A binder for this site on 50S ribosomal protein L30, from a Candidatus Woesearchaeota archaeon, faced a mixed chemical surface. Proline and phenylalanine rings lay in loops among serines, asparagines, backbone groups and a few charges. Covering the rings is favorable, but any polar group buried along with them needs a partner to replace the water it loses.

Target sequence: MMAKKITKDVSAEIKGLLKEGKLVIGTSSVLKGLRSGRISRVFVSSNCPADVKEDIDNYSKLAGAEIVQLKYPNEELGDMCKKPFSISVLGVSKE

Starting minibinder, 64 residues: SIEALLRALFALMRREGVAVKNEDFAEEGYERVTSAPSEAEARRLFRELRAEALERIRRFRRRQ

This is the structural model for those sequences.
């Protein structure tokens, strides 16, 4: 657990994880990683479809993964990850 | 360039209102095209991706 009480710069964290190669992009890839125990945290866009969010919630609880609800819409997450497509779900790889 | 073509295709899907429902399609298609072993194969895969994307747009319009 980080020493900080509140992490204020989630955008910088996501960009750092992308540079380190620890970021898993996309709903299918994140669900697969949750099922295999390879994901420790999941970021969910502000406009993630409800059925997708429900699946993420369920699998993350089973996997013991942390869920972080973002205020960024999926198009902004796509831009942050330098992808030309929208991204509703991101995962953090355990290594 | 292939990257510019992919950007344009996904921008079209956004304008047509199908991007959110097709995020996995876009991610998988992007990865297939950009990971192709040659430029010729990348172009072939892009044409397949474009055809499917246009079909998804067409199906969406019919439901409106």
């Amino acid at each position: 657990m980080m020493a900080k009480k509140i992490t204020k710069d989630v955008s910088a964290e996501i960009k750092g994880l992308l540079k380190e190669g620890k970021l898993v992009i996309g709903t299918s890839s994140v669900l697969k990683g949750l099922r295999s125990g390879r994901i420790s945290r999941v970021f969910v866009s502000s406009n993630c479809p409800a059925d997708v969010k429900e699946d993420i919630d369920n699998y993350s609880k089973l996997a013991g993964a942390e869920i972080v609800q973002l205020k960024y819409p999926n198009e902004e997450l796509g831009d942050m990850c330098k992808k030309p497509f929208s991204i509703s779900v991101l995962g953090v790889s355990k290594e | 360039s292939i990257e510019a073509l992919l950007r344009a295709l996904f921008a079209l899907m956004r304008r047509e209102g199908v991007a959110v429902k097709n995020e996995d399609f876009a991610e998988e298609g992007y990865e297939r095209v950009t990971s192709a072993p040659s430029e010729a194969e990348a172009r072939r895969l892009f044409r397949e991706l474009r055809a499917e994307a246009l079909e998804r747009i067409r199906r969406f319009r019919r439901r409106q």

All structures here were models of the target–binder complex, and all outcomes were predictions drawn from them rather than measurements. Each step made one substitution in the reference, the best design up to that point.

## Step 1: Y30→S

Y30, on the binder's second helix, lay against target K83, P84 and F85. With serine there, predicted binding was much weaker. S30 reached only F85, and the links from binder E23 to target N74 and binder E31 to target K83 disappeared, although the first helix gained contacts. The lost ring, serine's polarity or its poor fit to a helix could each have contributed.

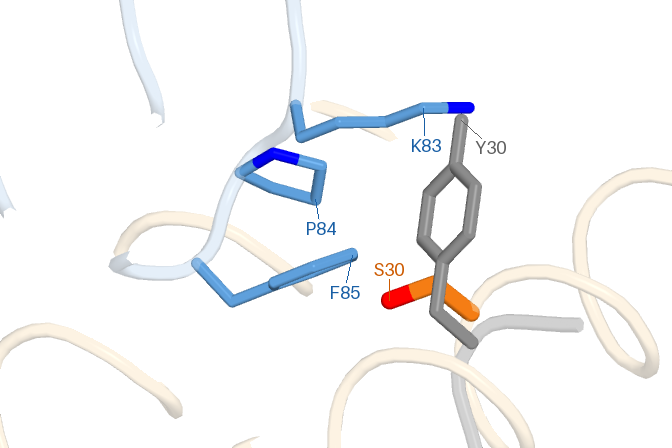
Y30→S beside target K83, P84 and F85, with the old side chain gray, the new one orange and target residues blue. Each close-up shows one of several predicted models, with close polar atoms joined by dashes; the text counts only contacts that most of the models share.

## Step 2: S35→G

Binder S35, farther along that helix, had no steady contact with the target. Glycine weakened predicted binding. It made no contact either, and binder Y30 slipped off target K83. The cost was probably indirect, since glycine tends to loosen helices.

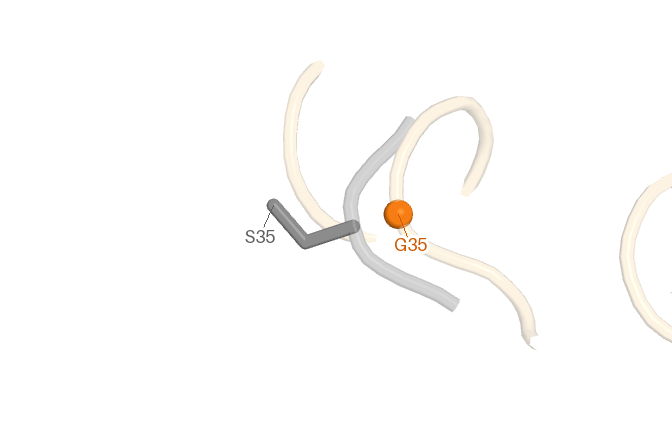
S35→G, with no target residue near enough to draw.

## Step 3: A19→H

Histidine replaced binder A19, a second-helix residue that only grazed target S86. Predicted binding became far weaker. H19 found no lasting partner, and binder Y30 lost target K83, while binder R14 gained a salt bridge to target E75. These contacts did not explain so large a loss, though the bulkier ring may have disturbed how the binder sat.

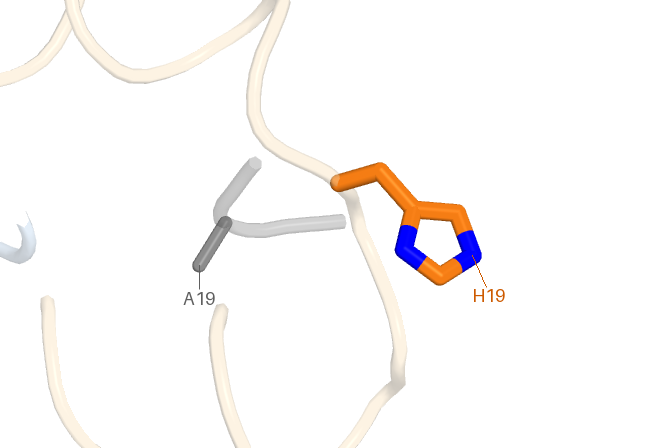
A19→H, with the old binder overlaid on the new pose and no target residue within drawing range.

## Step 4: E23→D

Binder E23, on the second helix, hydrogen-bonded to target N74, S86 and S88, including the S88 backbone, and rested against S86 through S88. Shortening it to aspartate made predicted binding much weaker. The complex could not be modeled reliably, so the new contacts were unknown. Because the charge was preserved, the likely problem was reach.

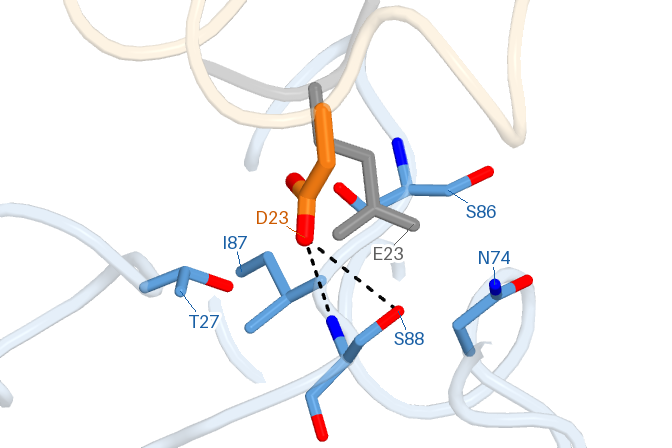
E23→D with target T27, N74, S86, I87 and S88.

## Step 5: E23→Q

Glutamine put a neutral amide where binder E23 had offered its carboxylate to target N74, S86 and S88. Here too predicted binding was far weaker, and the binder's placement was uncertain. Length alone apparently did not suffice. Glutamine trades an accepting oxygen for a donor, which may suit this cluster of hydroxyls and amides poorly.

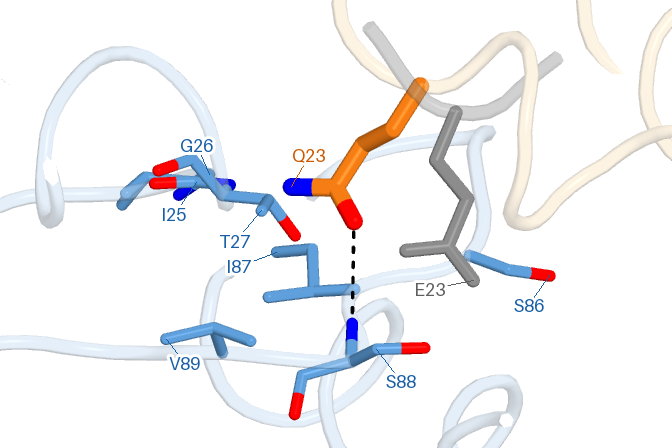
E23→Q with target I25 through T27 and S86 through V89.

## Step 6: F10→W

From the binder's first helix, F10 leaned on target P84 and F85. Tryptophan gave weaker predicted binding. It met the same residues, so the contacts offered no clear explanation. Perhaps the larger ring fitted less comfortably while reaching nothing new.

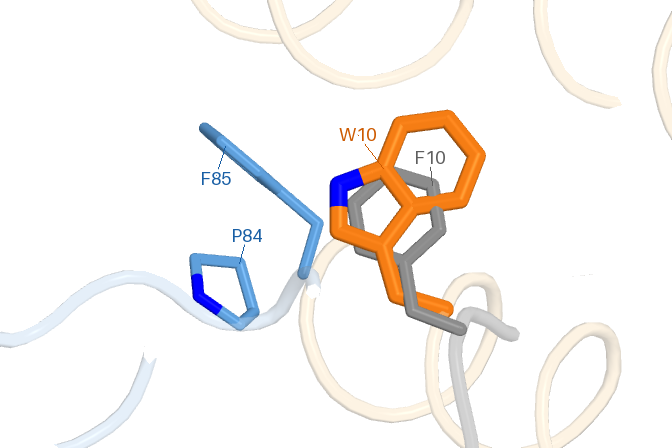
F10→W beside target P84 and F85.

## Step 7: E27→Q

Binder E27, in the second helix, lay alongside target F85. Predicted binding was stronger with glutamine, and this design became the reference. Q27 kept F85, added contact with target I25 and hydrogen-bonded to its backbone. An amide can donate to a backbone carbonyl where a carboxylate cannot, which plausibly outweighed the loss of the salt bridge between binder E31 and target K83.

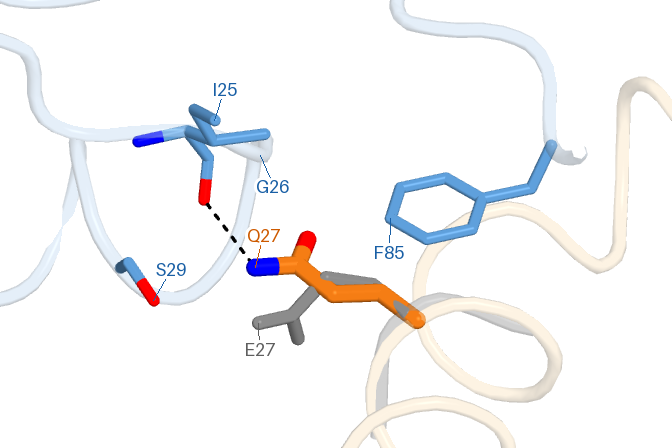
E27→Q with target I25, G26, S29 and F85.

## Step 8: Y30→A

Alanine removed the binder ring that covered target K83, P84 and F85. Predicted binding was about the same, and the reference kept tyrosine. A30 touched F85, and binder L6 met target P84, just as with serine. The ring thus seemed dispensable here. Alanine's nonpolar, helix-favoring character may explain why it fared better than serine, but Q27 was now present as well and could have cushioned the loss.

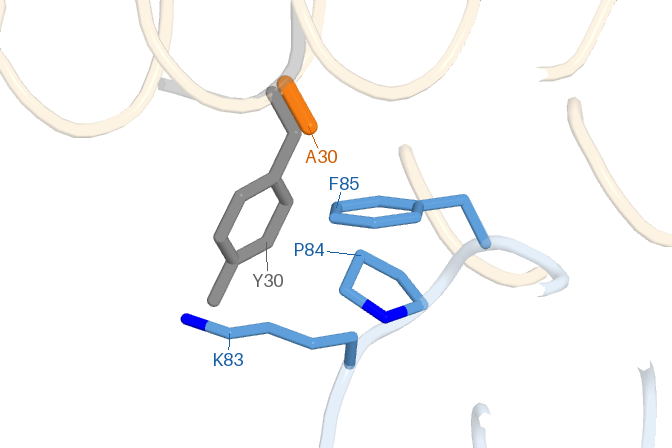
Y30→A beside target K83, P84 and F85.

## Step 9: V20→Q

Early in the binder's second helix, V20 sat against target P49. Glutamine strengthened predicted binding and was carried forward alongside Q27. Q20 retained the proline contact and reached the backbone of target N47 with a hydrogen bond. The gain probably came from adding a polar tip while keeping enough carbon chain to cover the proline.

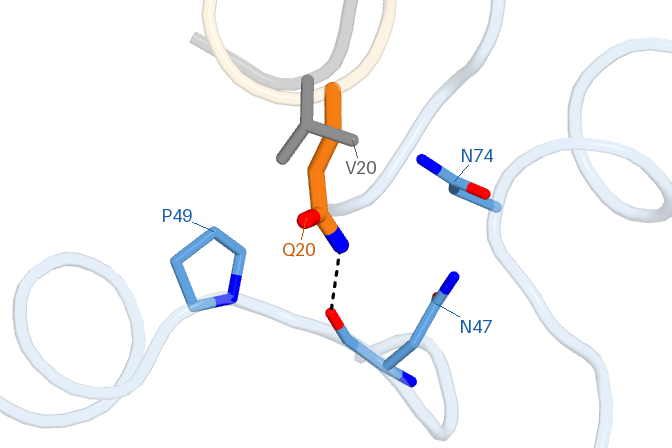
V20→Q with target N47, P49 and N74.

## Step 10: Q27→E

This substitution restored glutamate where binder Q27 touched target I25 and F85 and bonded to the I25 backbone. The result was weaker predicted binding. E27 held only F85. The salt bridge from binder E31 to target K83 returned, as did hydrogen bonds from binder E23 to target S86 and binder D24 to target S28, but together they apparently could not make up for I25.

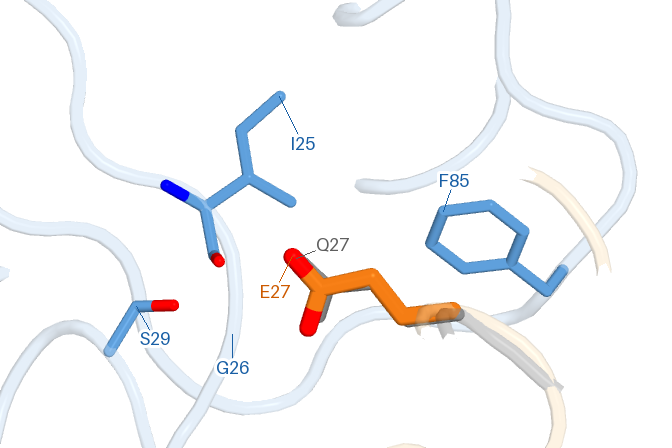
Q27→E with target I25, G26, S29 and F85.

## Step 11: E23→Y

In this reference, binder E23 bonded to target N74 and S88 and lay along S86 through S88. Tyrosine left predicted binding much weaker. No dependable arrangement of the complex emerged. A bulky, neutral phenol presumably could not occupy the carboxylate's niche or reproduce its bonds.

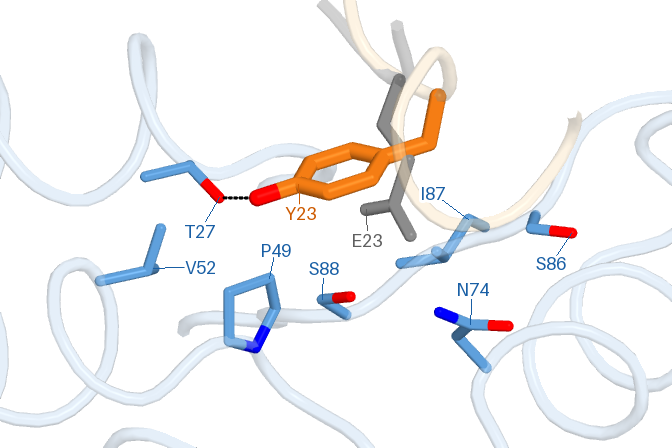
E23→Y with target T27, P49, V52, N74 and S86 through S88.

## Step 12: Q27→Y

Tyrosine next replaced binder Q27, the partner of target F85 and of I25 and its backbone. Predicted binding weakened. Y27 still touched both residues but made no backbone hydrogen bond, and binder R14 lost its bond to the target P84 backbone, although other polar contacts formed. This suggested that covering I25 was worth less without the amide's bond to it.

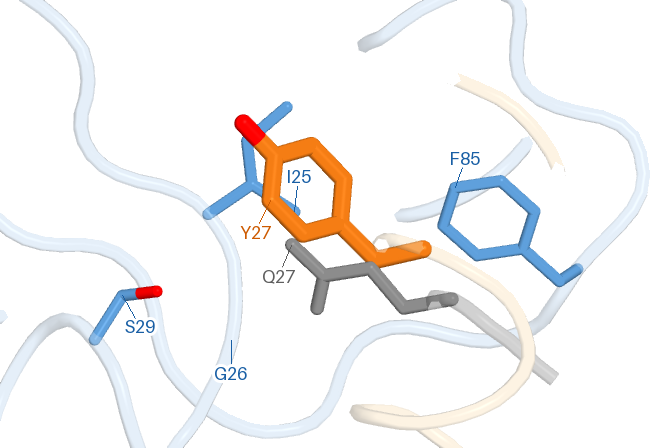
Q27→Y with target I25, G26, S29 and F85.

## Step 13: E23→P

Proline took the place of binder E23, which bonded to target N74 and S88. Predicted binding was far weaker. P23 merely brushed target T27. Binder D24 gained hydrogen bonds, but binder Q20 lost its bond to target N47 and binder A26 left target F85. Besides removing the carboxylate, proline probably distorted the helix carrying these neighbors.

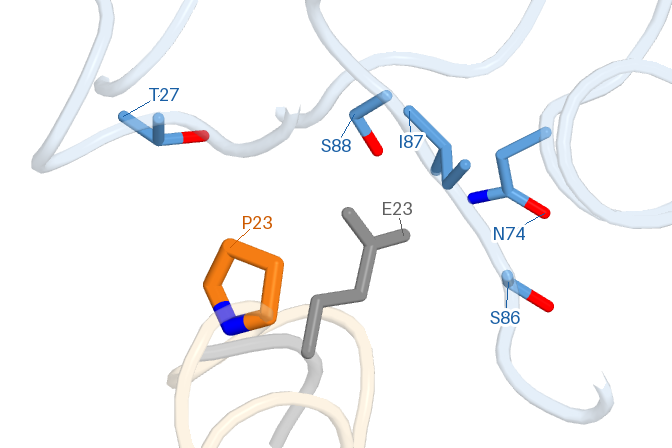
E23→P with target T27, N74, S86, I87 and S88.

## Step 14: K21→R

Binder K21, on the second helix, had no consistent partner on the target. Arginine produced stronger predicted binding and joined Q20 and Q27 in the reference. R21 lay against target P49 and formed a salt bridge with target D51, while binder E23 regained its bond to target S86. Both side chains are positive, so the advantage likely lay in arginine's longer reach and flat guanidinium, which pairs well with a carboxylate.

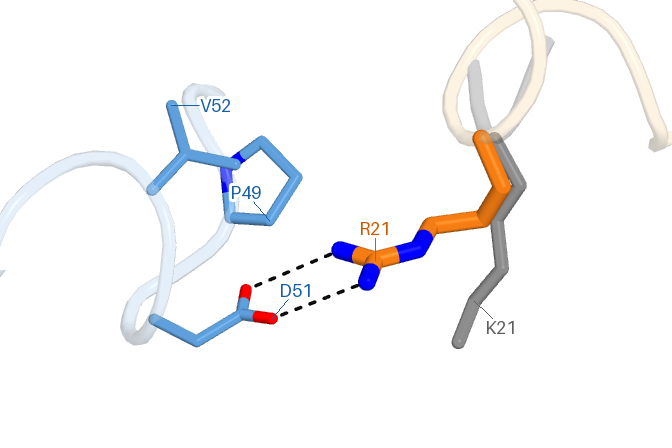
K21→R with target P49, D51 and V52.

## Step 15: E23→S

Binder E23, again bonded to target N74, S86 and S88, was cut back to serine. Much weaker predicted binding followed. S23 still touched S86 and bonded to S88, but the rest of its network was gone. Despite new hydrogen bonds elsewhere, binder Q20 and R21 both left target P49, and the salt bridge to target D51 broke. The short side chain may have let the helix settle differently.

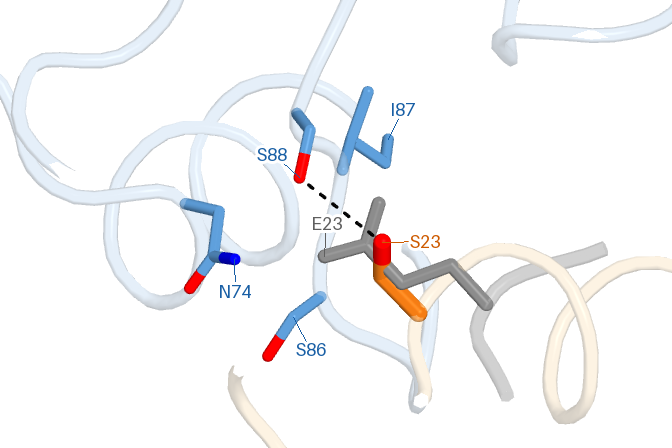
E23→S with target N74, S86, I87 and S88.

## Step 16: A26→G

The methyl group of binder A26, in the second helix, rested on target F85. Without it, predicted binding was weaker. G26 scarcely reached the ring, and binder D24 no longer nestled against target S28. Both the lost nonpolar contact and a more flexible helix were plausible causes.

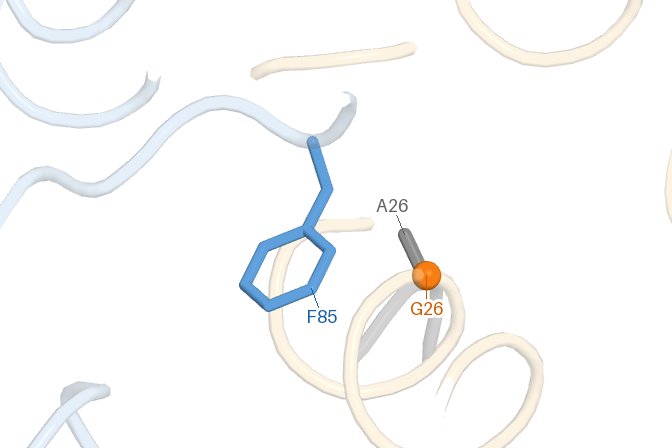
A26→G beside target F85.

## Step 17: Q27→E

With R21 now in the binder, glutamate again replaced Q27, which engaged target I25 and F85. Predicted binding came out weaker. E27 kept F85 and lost I25 entirely, while binder D24 bonded to the target T27 backbone and binder E31 paired with target K83. The agreement across backgrounds supported a local preference for the amide.

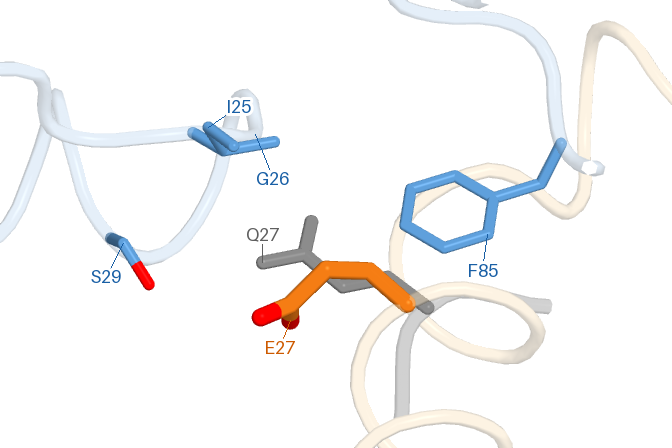
Q27→E beside target I25, G26, S29 and F85.

## Step 18: Q20→M

Binder Q20 touched target P49 and bonded to the backbone of target N47. Methionine left predicted binding essentially unchanged, so the reference retained glutamine. M20 lacked the hydrogen bond but lay against both N47 and P49. What the two offered over valine may therefore have been the reach to N47, with packing able to stand in for the bond.

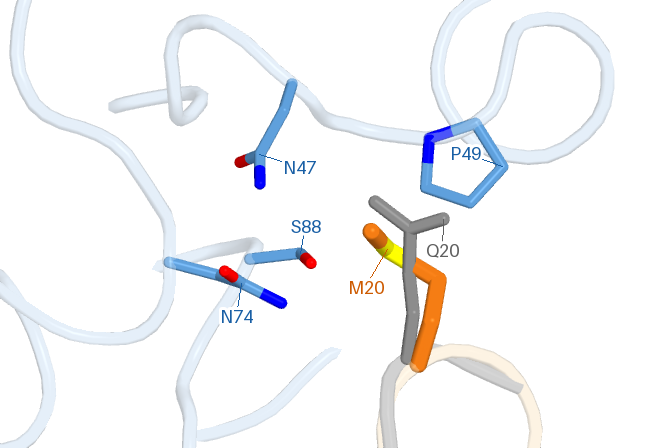
Q20→M with target N47, P49, N74 and S88.

## The resulting design

The best design carried V20→Q/K21→R/E27→Q, and its predicted binding was much stronger than that of the starting design, with a confidently modeled interface.

Final sequence: SIEALLRALFALMRREGVAQRNEDFAQEGYERVTSAPSEAEARRLFRELRAEALERIRRFRRRQ

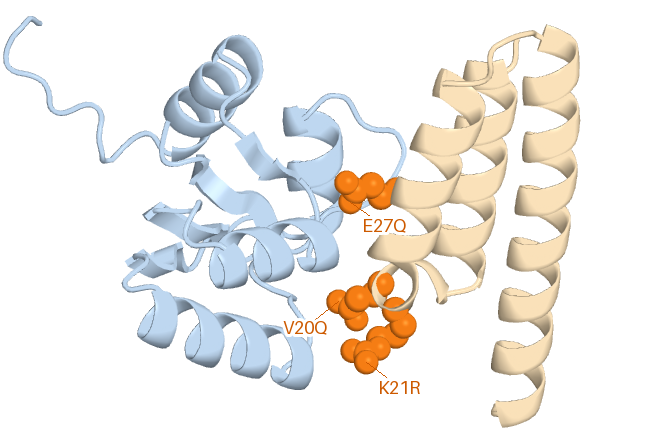
The whole final complex, with the target pale blue, the binder pale orange and the side chains of V20→Q/K21→R/E27→Q as orange spheres.

## What the predictions favored

Above all, the predictions favored glutamate at binder position 23, facing target N74, S86 and S88. Its length and charge both seemed necessary, since aspartate, glutamine, tyrosine, proline and serine each carried a large penalty. On the same helix, they favored glutamine at 27 to bond with the target I25 backbone, arginine at 21 to meet target P49 and D51, and a long, unbranched side chain at 20, either glutamine or methionine, to span target N47 and P49.

Around target P84 and F85, the models preferred phenylalanine to tryptophan at binder position 10 and alanine to glycine at 26, while position 30 accepted tyrosine or alanine with Q27 present. Binder R7, R14 and D24 also contacted the target but were never varied, so their preferences remained unknown.

The predictions argued against glutamate or tyrosine at binder position 27, even though each brought extra polar contacts elsewhere. They also disfavored serine at 30, histidine at 19 and glycine at 35. The last two positions made little or no contact with the target, which suggested that the shape and steadiness of the second helix mattered along with the groups it presented.